Changing a nanobody against a Bacillus DUF1433 protein

The surface this nanobody covers is a stretch of beta strands and adjoining loop on a DUF1433 domain-containing protein from Bacillus. Acidic and small polar side chains lie there beside a few hydrophobic ones. All structures and binding effects here are model predictions, and experiments could tell a different story.

The target sequence is: MKLEFDKNERVKNKEQTLVIEAKNHMEQYIKEGYQSIEQIDFSREYNIDPTGGVEVSGYLNNDRNKKFSGIYDPTNKKIGVAVVDAEEK

The starting nanobody is: QVQLVESGGGLVQPGGRLRLSCAASGFTSDGYNTQWYRQSPGTERELVAAIRGITGYRDYGDSVKGRFTISRDNAKTTVYLEMNSLKPEDTATYYCSAVLGATQYWGRGTQVTVSS

Structure prediction before any mutation:
Amino acid sequence: MKLEFDKNERVKNKEQTLVIEAKNHMEQYIKEGYQSIEQIDFSREYNIDPTGGVEVSGYLNNDRNKKFSGIYDPTNKKIGVAVVDAEEK
Amino acid sequence: QVQLVESGGGLVQPGGRLRLSCAASGFTSDGYNTQWYRQSPGTERELVAAIRGITGYRDYGDSVKGRFTISRDNAKTTVYLEMNSLKPEDTATYYCSAVLGATQYWGRGTQVTVSS
Repeated sequence: MKLEFDKNERVKNKEQTLVIEAKNHMEQYIKEGYQSIEQIDFSREYNIDPTGGVEVSGYLNNDRNKKFSGIYDPTNKKIGVAVVDAEEK
Repeated sequence: QVQLVESGGGLVQPGGRLRLSCAASGFTSDGYNTQWYRQSPGTERELVAAIRGITGYRDYGDSVKGRFTISRDNAKTTVYLEMNSLKPEDTATYYCSAVLGATQYWGRGTQVTVSS
């Protein structure tokens, strides 16, 4: 009904904000920590862990075989766990 | 409509093995994360193992590390939990769960009983 729709819209807005935040932190994390990063493309897919961590993922340098993902901790505003298919600096 | 169907539970002796399956259907992509949870009566559900949809990264609860293995088939429609060296403490209902976006889906569960 209308109340359930309005509640769902507020949840989606908070969710979208967290995902944007997670992507921004993940992009910074990759650019600061890894070599030869020319392009970062995020997948449309994201996952919110039951504990509240926001997983974002995607591909590097237009190469579908060069994958990354990271889990953003919105409480501490940092990437907690990351897998990045590139060489560290 | 998303469905998760667990199978492979049963009664085994301590030290035994079981392989649980979680068949997934109805997802719009294969990028969803899959987890196994378990629950005994009177306790909270606990995370047993997880596999990430995009990277394939695996994680395990401390009590099952080295004994359980999570994997996903090449078609990315079925997730497995291989349980080795089973103990009475592993007795529980095992639930498959999947996350895509902020939505978490659950199967109905399959019973695992480890008893002499």

Numbering runs sequentially along each chain, with no antibody scheme. At the start, the binder's CDR1 loop meets target E45, N47 and E55, CDR2 reaches from D49 across to V83, and CDR3 lies along Y46 to I48. Each candidate is made from the best design so far, called the reference, and compared with it.

Candidate 1. The change is G to L at position 101 in CDR3, where the glycine backbone hydrogen-bonds to target N47 and to the backbone of Y46 and I48. Does this improve predicted binding? Result: No, it is a regression. The model finds no reliable placement for the binder. Backbones this close together probably leave little room for a side chain.

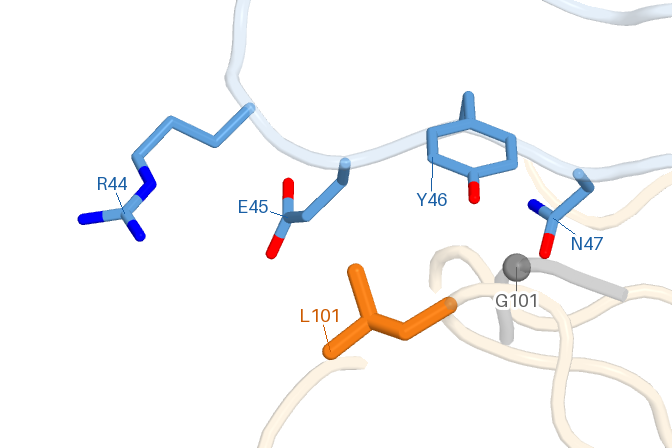
G to L at position 101 near target R44, E45, Y46 and N47, with the old side chain in gray, the new one in orange and target residues in blue. Dashes in these pictures mark polar contacts in a single prediction; the text counts only contacts that most of the models share.

Candidate 2. Binder V99, also in CDR3, rests against target N47. Is there any binding penalty from V to D at position 99? Result: Yes, a penalty is predicted. How the variant docks is uncertain. Aspartate replaces a nonpolar contact with a negative charge, which may be unwelcome on an already acidic surface.

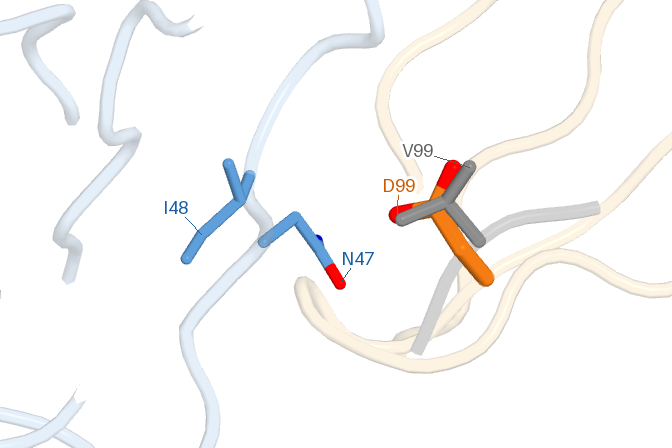
V to D at position 99, laid onto the reference pose beside target N47 and I48.

Candidate 3. In CDR2, binder T55 sits against target S69. Is T to L at position 55 positive, negative or null for predicted affinity? Result: Negative, most likely. No dependable complex emerges. Leucine is larger than threonine and has no hydroxyl, so it could be a poor match in either size or polarity.

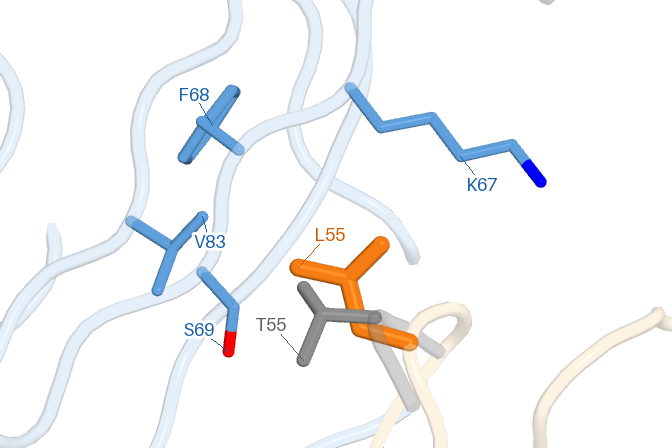
T to L at position 55, with target K67, F68, S69 and V83.

Candidate 4. This one combines R to K at position 52 with I to N at position 54. Binder R52 forms salt bridges with target D49 and E55 and leans on E55 and I71, while I54 touches target S57. Does the pair make the binder less effective? Result: Yes, it is predicted to be less effective. The binding arrangement becomes unclear. Lysine keeps the charge but loses arginine's flat end, and asparagine gives up hydrophobic surface. Either could be responsible.

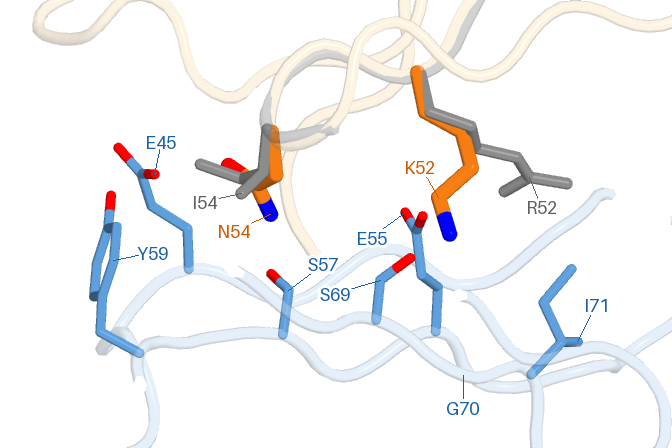
R to K at position 52 and I to N at position 54, overlaid on the reference pose near target E45, E55, S57, S69 and I71.

Candidate 5. Binder N33 lies against target N47 and hydrogen-bonds to it and to E55, while G101 bonds through its backbone to target Y46, N47 and I48. Does N to H at position 33, together with G to R at position 101, tend to improve or spoil binding? Result: It tends to spoil it, by the model's estimate. The binder has no well-defined position. Both changes add bulk around target N47, so crowding is plausible, though their effects cannot be separated.

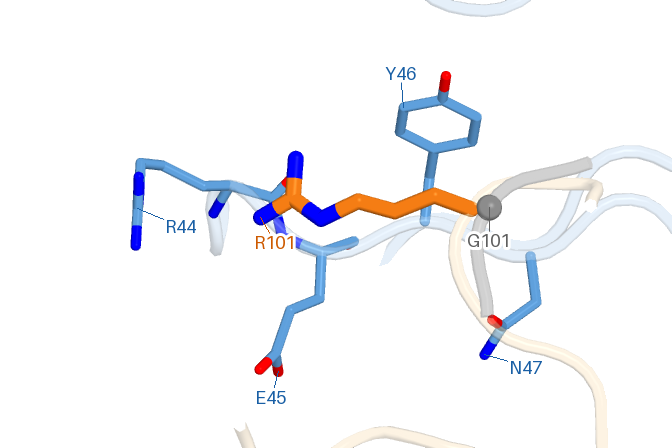
G to R at position 101, placed on the reference pose beside target R44, E45, Y46 and N47.

Candidate 6. The change is G to I at position 101, the residue whose backbone pairs with the target strand from Y46 to I48. Is this an improvement? Result: No, a computed regression. Again the docking is unresolved. Isoleucine generally suits beta strands, so the outcome suggests that glycine's small size or flexibility matters more here.

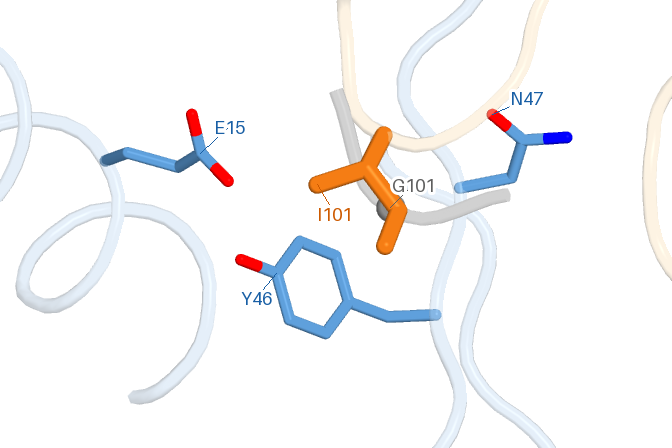
G to I at position 101, shown with target E15, Y46 and N47.

Candidate 7. Binder I54 makes its contact with target S57. Is there any penalty from I to L at position 54? Result: None; the model predicts a bonus, and this becomes the reference. L54 brushes target E45, N47, E55 and S57, while binder N33 loses its hydrogen bond to N47. Leucine branches farther from the backbone and may fit more easily, but such light contacts do not fully explain the gain.

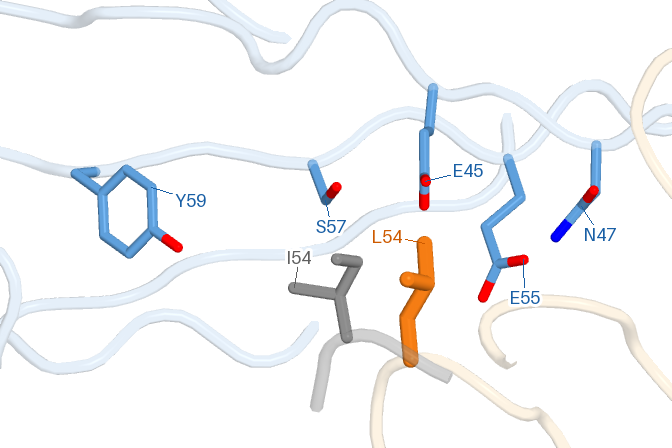
I to L at position 54, among target E45, N47, E55, S57 and Y59.

Candidate 8. Binder R52 pairs its charge with target D49 and E55 and also contacts I71, while T55 now only grazes target S69. How does R to Y at position 52, with T to I at position 55, rate for predicted affinity? Result: Most likely negative, by a wide margin. The model cannot settle on a complex. A charge and a small polar side chain are replaced together, and this candidate alone cannot say which matters.

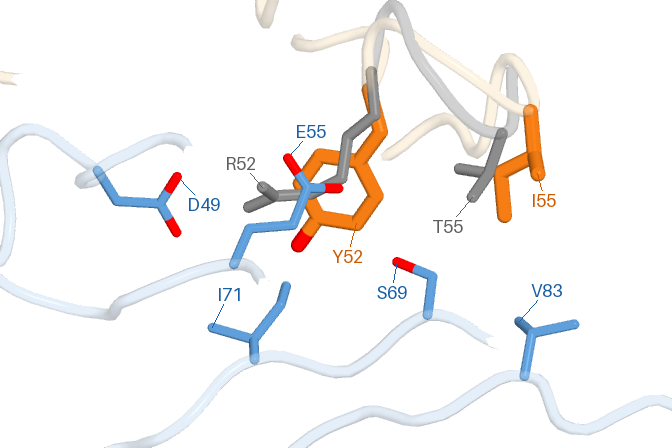
R to Y at position 52 and T to I at position 55, superimposed on the reference pose with target D49, E55, S69, I71 and V83.

Candidate 9. Binder L100 in CDR3 makes only slight contact with target N47. Does L to K at position 100 make the binder less effective? Result: Yes, less effective in the prediction. No trustworthy placement is found, and the loss of so faint a contact does little to explain why.

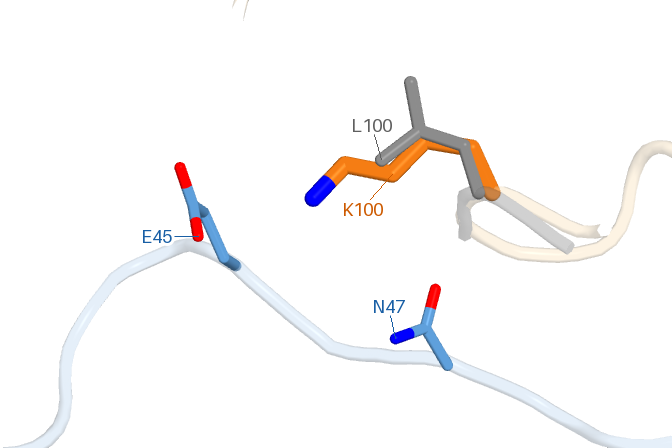
L to K at position 100, near target E45 and N47.

Candidate 10. The change is R to Y at position 52 alone, replacing the arginine that bridges to target D49 and E55 and lies against I71. Does it tend to improve or spoil binding? Result: It is predicted to improve it greatly, and the reference now carries Y52 and L54. The tyrosine nestles against target D49, E55 and I71. Binder N33 trades its hydrogen bond to target E55 for one to N47, binder Q35 gains one to D49, and the L54 backbone gains one to E55. The broad, rigid ring probably seats the surrounding loops better than arginine does. This also points to the isoleucine at 55 as the trouble in candidate 8, at least in that pairing.

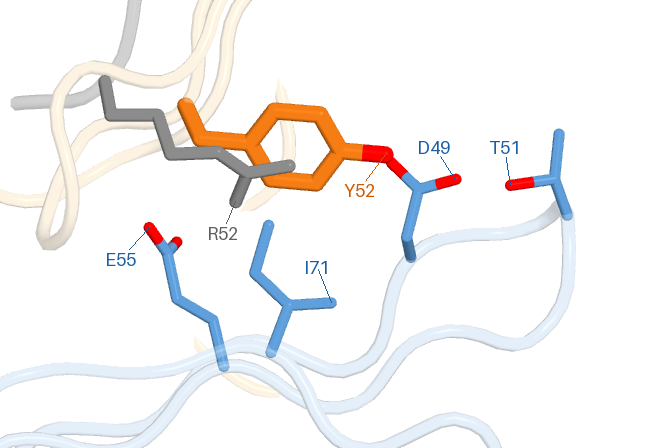
R to Y at position 52, facing target D49, T51, E55 and I71.

Candidate 11. In the new reference, binder L100 lightly touches target Y46 and N47. Is L to K at position 100 an improvement in this setting? Result: No, a large predicted regression. K100 forms a salt bridge with target E45, but binder S29 loses its hydrogen bond to E45 and L54 loses contact with it too. The lysine may compete for a glutamate that already has good partners.

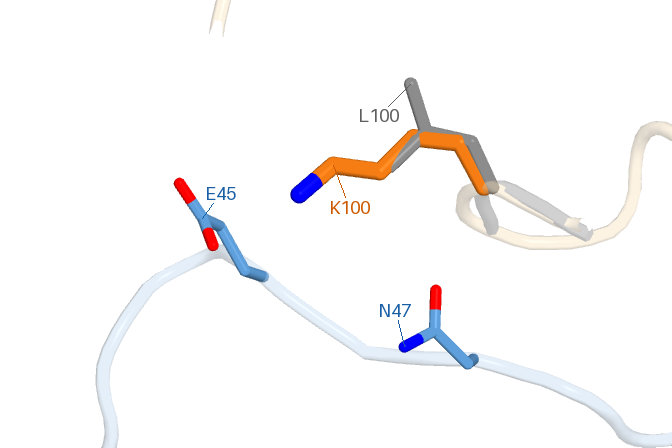
L to K at position 100, alongside target E45 and N47.

Candidate 12. Binder Y32 in CDR1 just skims target N47. Is there any penalty from Y to S at position 32? Result: Yes, a heavy one is predicted. The binder's placement becomes uncertain, which its slight target contact does not account for. Perhaps the ring supports the shape of the binder's own loops.

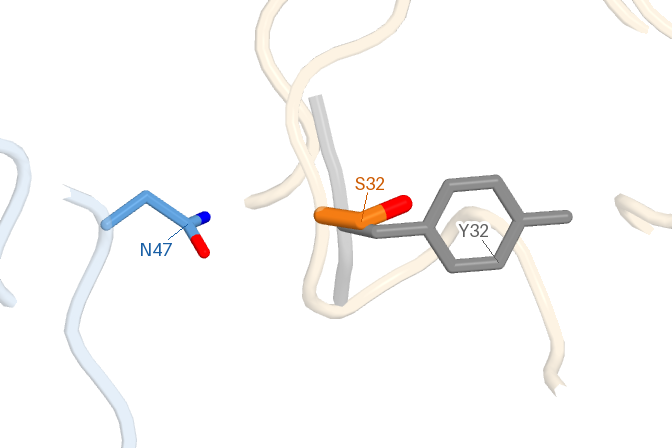
Y to S at position 32, laid over the reference pose next to target N47.

Candidate 13. The backbone of binder G31 hydrogen-bonds to target N47, and binder Q35 hydrogen-bonds to target D49. Are G to L at position 31 and Q to L at position 35 together positive, negative or null for computed affinity? Result: Strongly negative, most likely. The model gives no clear binding mode. Leucine at 35 cannot donate a hydrogen bond to the aspartate, and leucine at 31 might crowd the loop, but neither is tested alone.

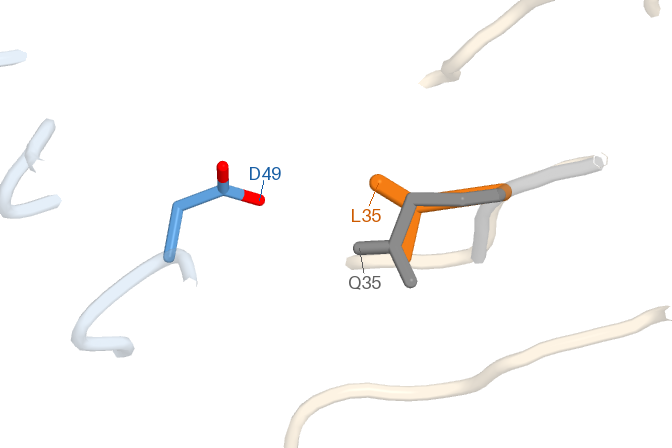
Q to L at position 35, set on the reference pose by target D49.

Candidate 14. Binder T55 now hydrogen-bonds to target E55 through both backbone and side chain, and fits against E55, S69, G70 and I71. Does T to L at position 55 make this reference less effective? Result: Yes, far less effective, according to the model. No stable docking solution appears. Together with candidates 3 and 8, this suggests a snug site that suits a small hydroxyl-bearing residue better than a larger hydrophobic one.

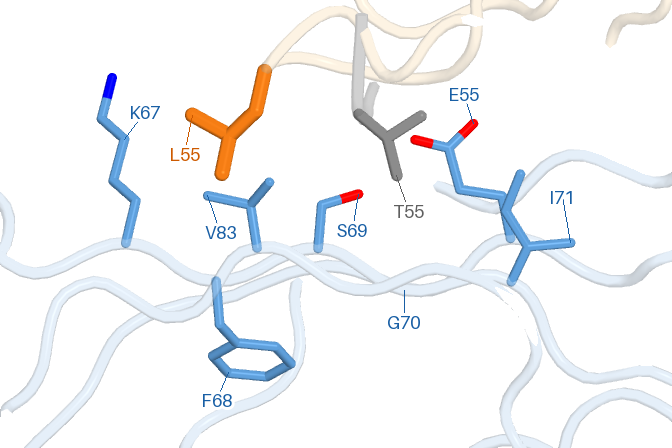
T to L at position 55, surrounded by target E55, S69, G70, I71 and V83.

Candidate 15. In this reference, binder V99 rests on target P50. Does V to I at position 99 tend to improve or spoil binding? Result: It is expected to spoil it badly. I99 touches target D49 as well as P50, and the binder's L54 backbone gains a hydrogen bond to target S69. However, binder Y52 stops resting on D49, and A102 loses contact with target E15. Even one extra carbon seems enough to disturb the neighbors.

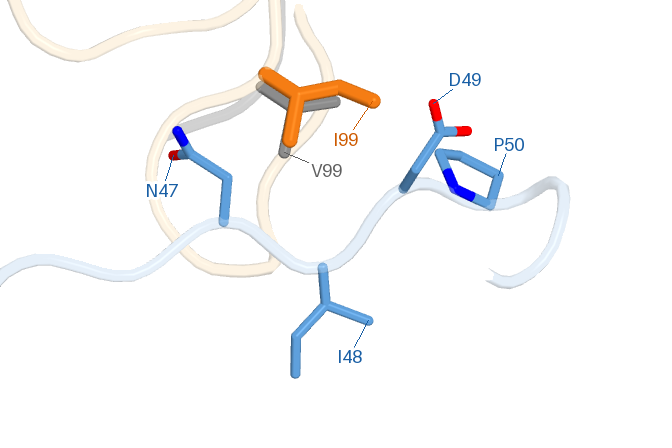
V to I at position 99, with target N47, I48, D49 and P50.

Candidate 16. Binder L54 is now cradled by target E45, Y46, E55, V56 and S57, with a backbone hydrogen bond to E55. Does L to A at position 54 improve binding? Result: No, the predicted regression is large. The complex is no longer well defined. Alanine is probably too short to fill the space among those residues.

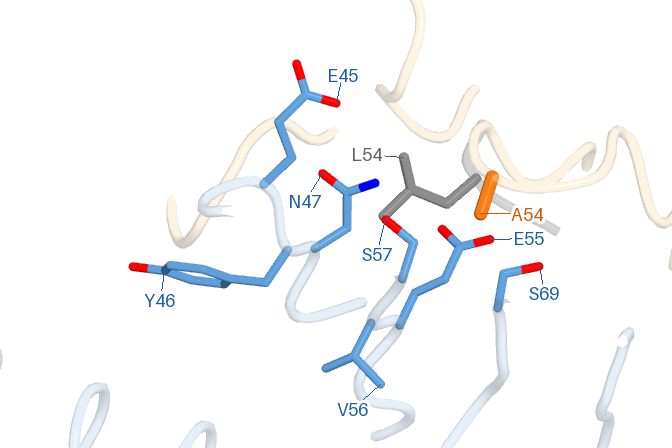
L to A at position 54, overlaid on the reference pose among target E45, Y46, E55, V56 and S57.

Candidate 17. The change is L to Y at position 54, replacing the leucine held between target E45, Y46 and the strand from E55 to S57. Is there any binding penalty? Result: Yes, a steep one in the model. The binder shifts, Y54 ends up against target K31, and binder A102 loses its contact with target E15. The rigid ring is probably too bulky for the site leucine occupies.

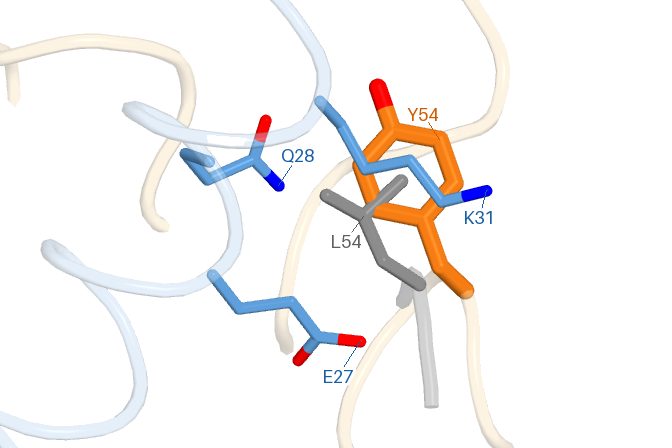
L to Y at position 54, with the old binder laid onto the new pose near target E27, Q28 and K31.

Candidate 18. Binder L100 grazes target Y46 and N47, and T103 has no consistent target contact. How does L to K at position 100, with T to S at position 103, rate for predicted affinity? Result: Very negative, most likely. K100 again forms a salt bridge with target E45, and S103 makes no lasting contact. Since the lysine alone also does much worse in candidate 11, it is the likely cause, and the serine does not rescue it.

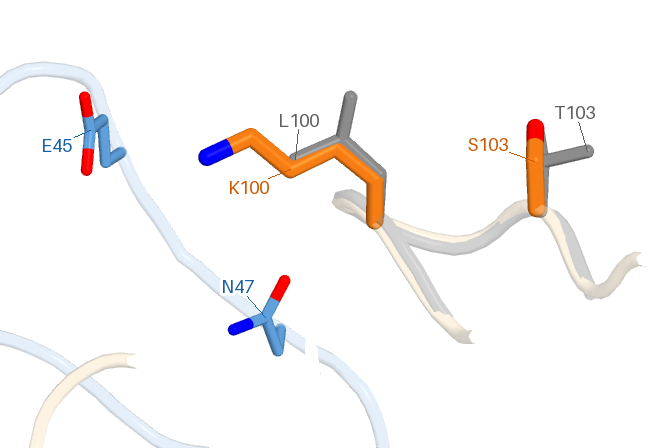
L to K at position 100 and T to S at position 103, with target E45 and N47.

Candidate 19. Binder G31 bonds to target N47 through its backbone, and L54 fills the space beside target E45, Y46, E55, V56 and S57. Do G to S at position 31 and L to M at position 54 make the binder less effective? Result: No, it is predicted to be more effective, and both changes are kept. S31 retains the bond to N47 and adds one to target E45. M54 keeps leucine's contacts and adds a backbone hydrogen bond to target S69, although binder Q104 loses touch with target P50. A small hydroxyl and a flexible hydrophobic chain both plausibly suit these sites, but neither can be credited alone.

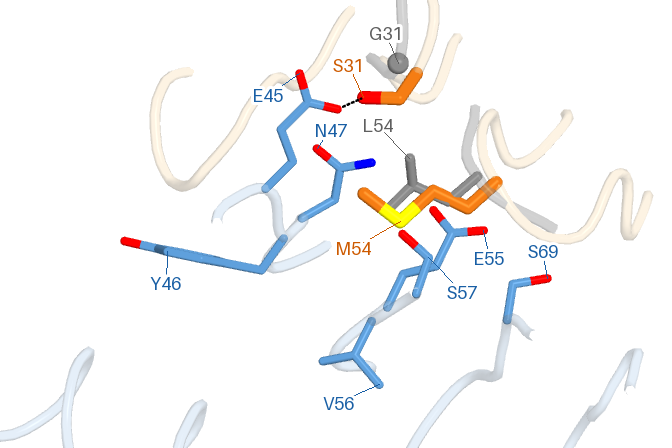
G to S at position 31 and L to M at position 54, with target E45, Y46, N47, E55, V56, S57 and S69.

Candidate 19 is the best design overall. It carries S31, Y52 and M54, its interface is modelled with confidence, and it is predicted to bind far better than the start.

Its sequence is: QVQLVESGGGLVQPGGRLRLSCAASGFTSDSYNTQWYRQSPGTERELVAAIYGMTGYRDYGDSVKGRFTISRDNAKTTVYLEMNSLKPEDTATYYCSAVLGATQYWGRGTQVTVSS

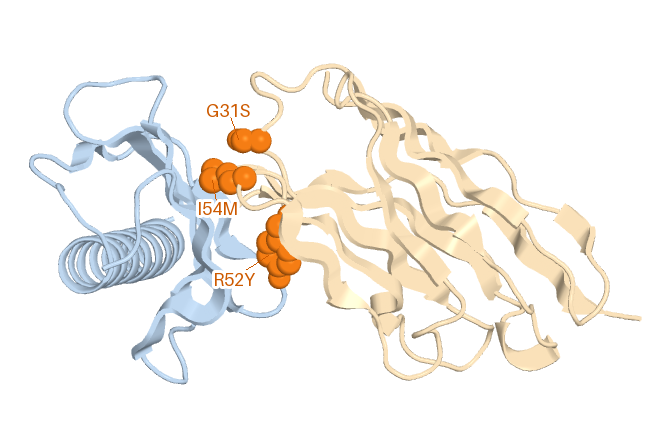
The whole final complex, with the target in pale blue, the binder in pale orange and the side chains that differ from the start as orange spheres.

For this target, the predictions favor close fit and neutral hydrogen-bond donors, despite the acidic surface. In CDR2, they favor tyrosine at 52 against target D49, E55 and I71, and a medium-sized hydrophobic residue, leucine or methionine, at 54 between target E45 and S57. Threonine at 55 supplies a compact hydroxyl for target E55, and binder Y57 covers target I71 and V81.

In and around CDR1, the best model uses binder S29 and S31 to bond with target E45, N33 with N47 and D49, and Q35 with D49, and it keeps the aromatic Y32. In CDR3, the predictions favor valine at 99 against target P50, leucine at 100, and glycine at 101, whose backbone pairs with target Y46 and I48. Binder A102 adds contact with target E15.

The models argue against larger residues at 55, 99 or 101, aspartate at 99, serine at 32, and alanine or tyrosine at 54. They also disfavor lysine at 100, even when it forms a salt bridge: on this surface, a new contact appears useful only if the neighboring fit survives it.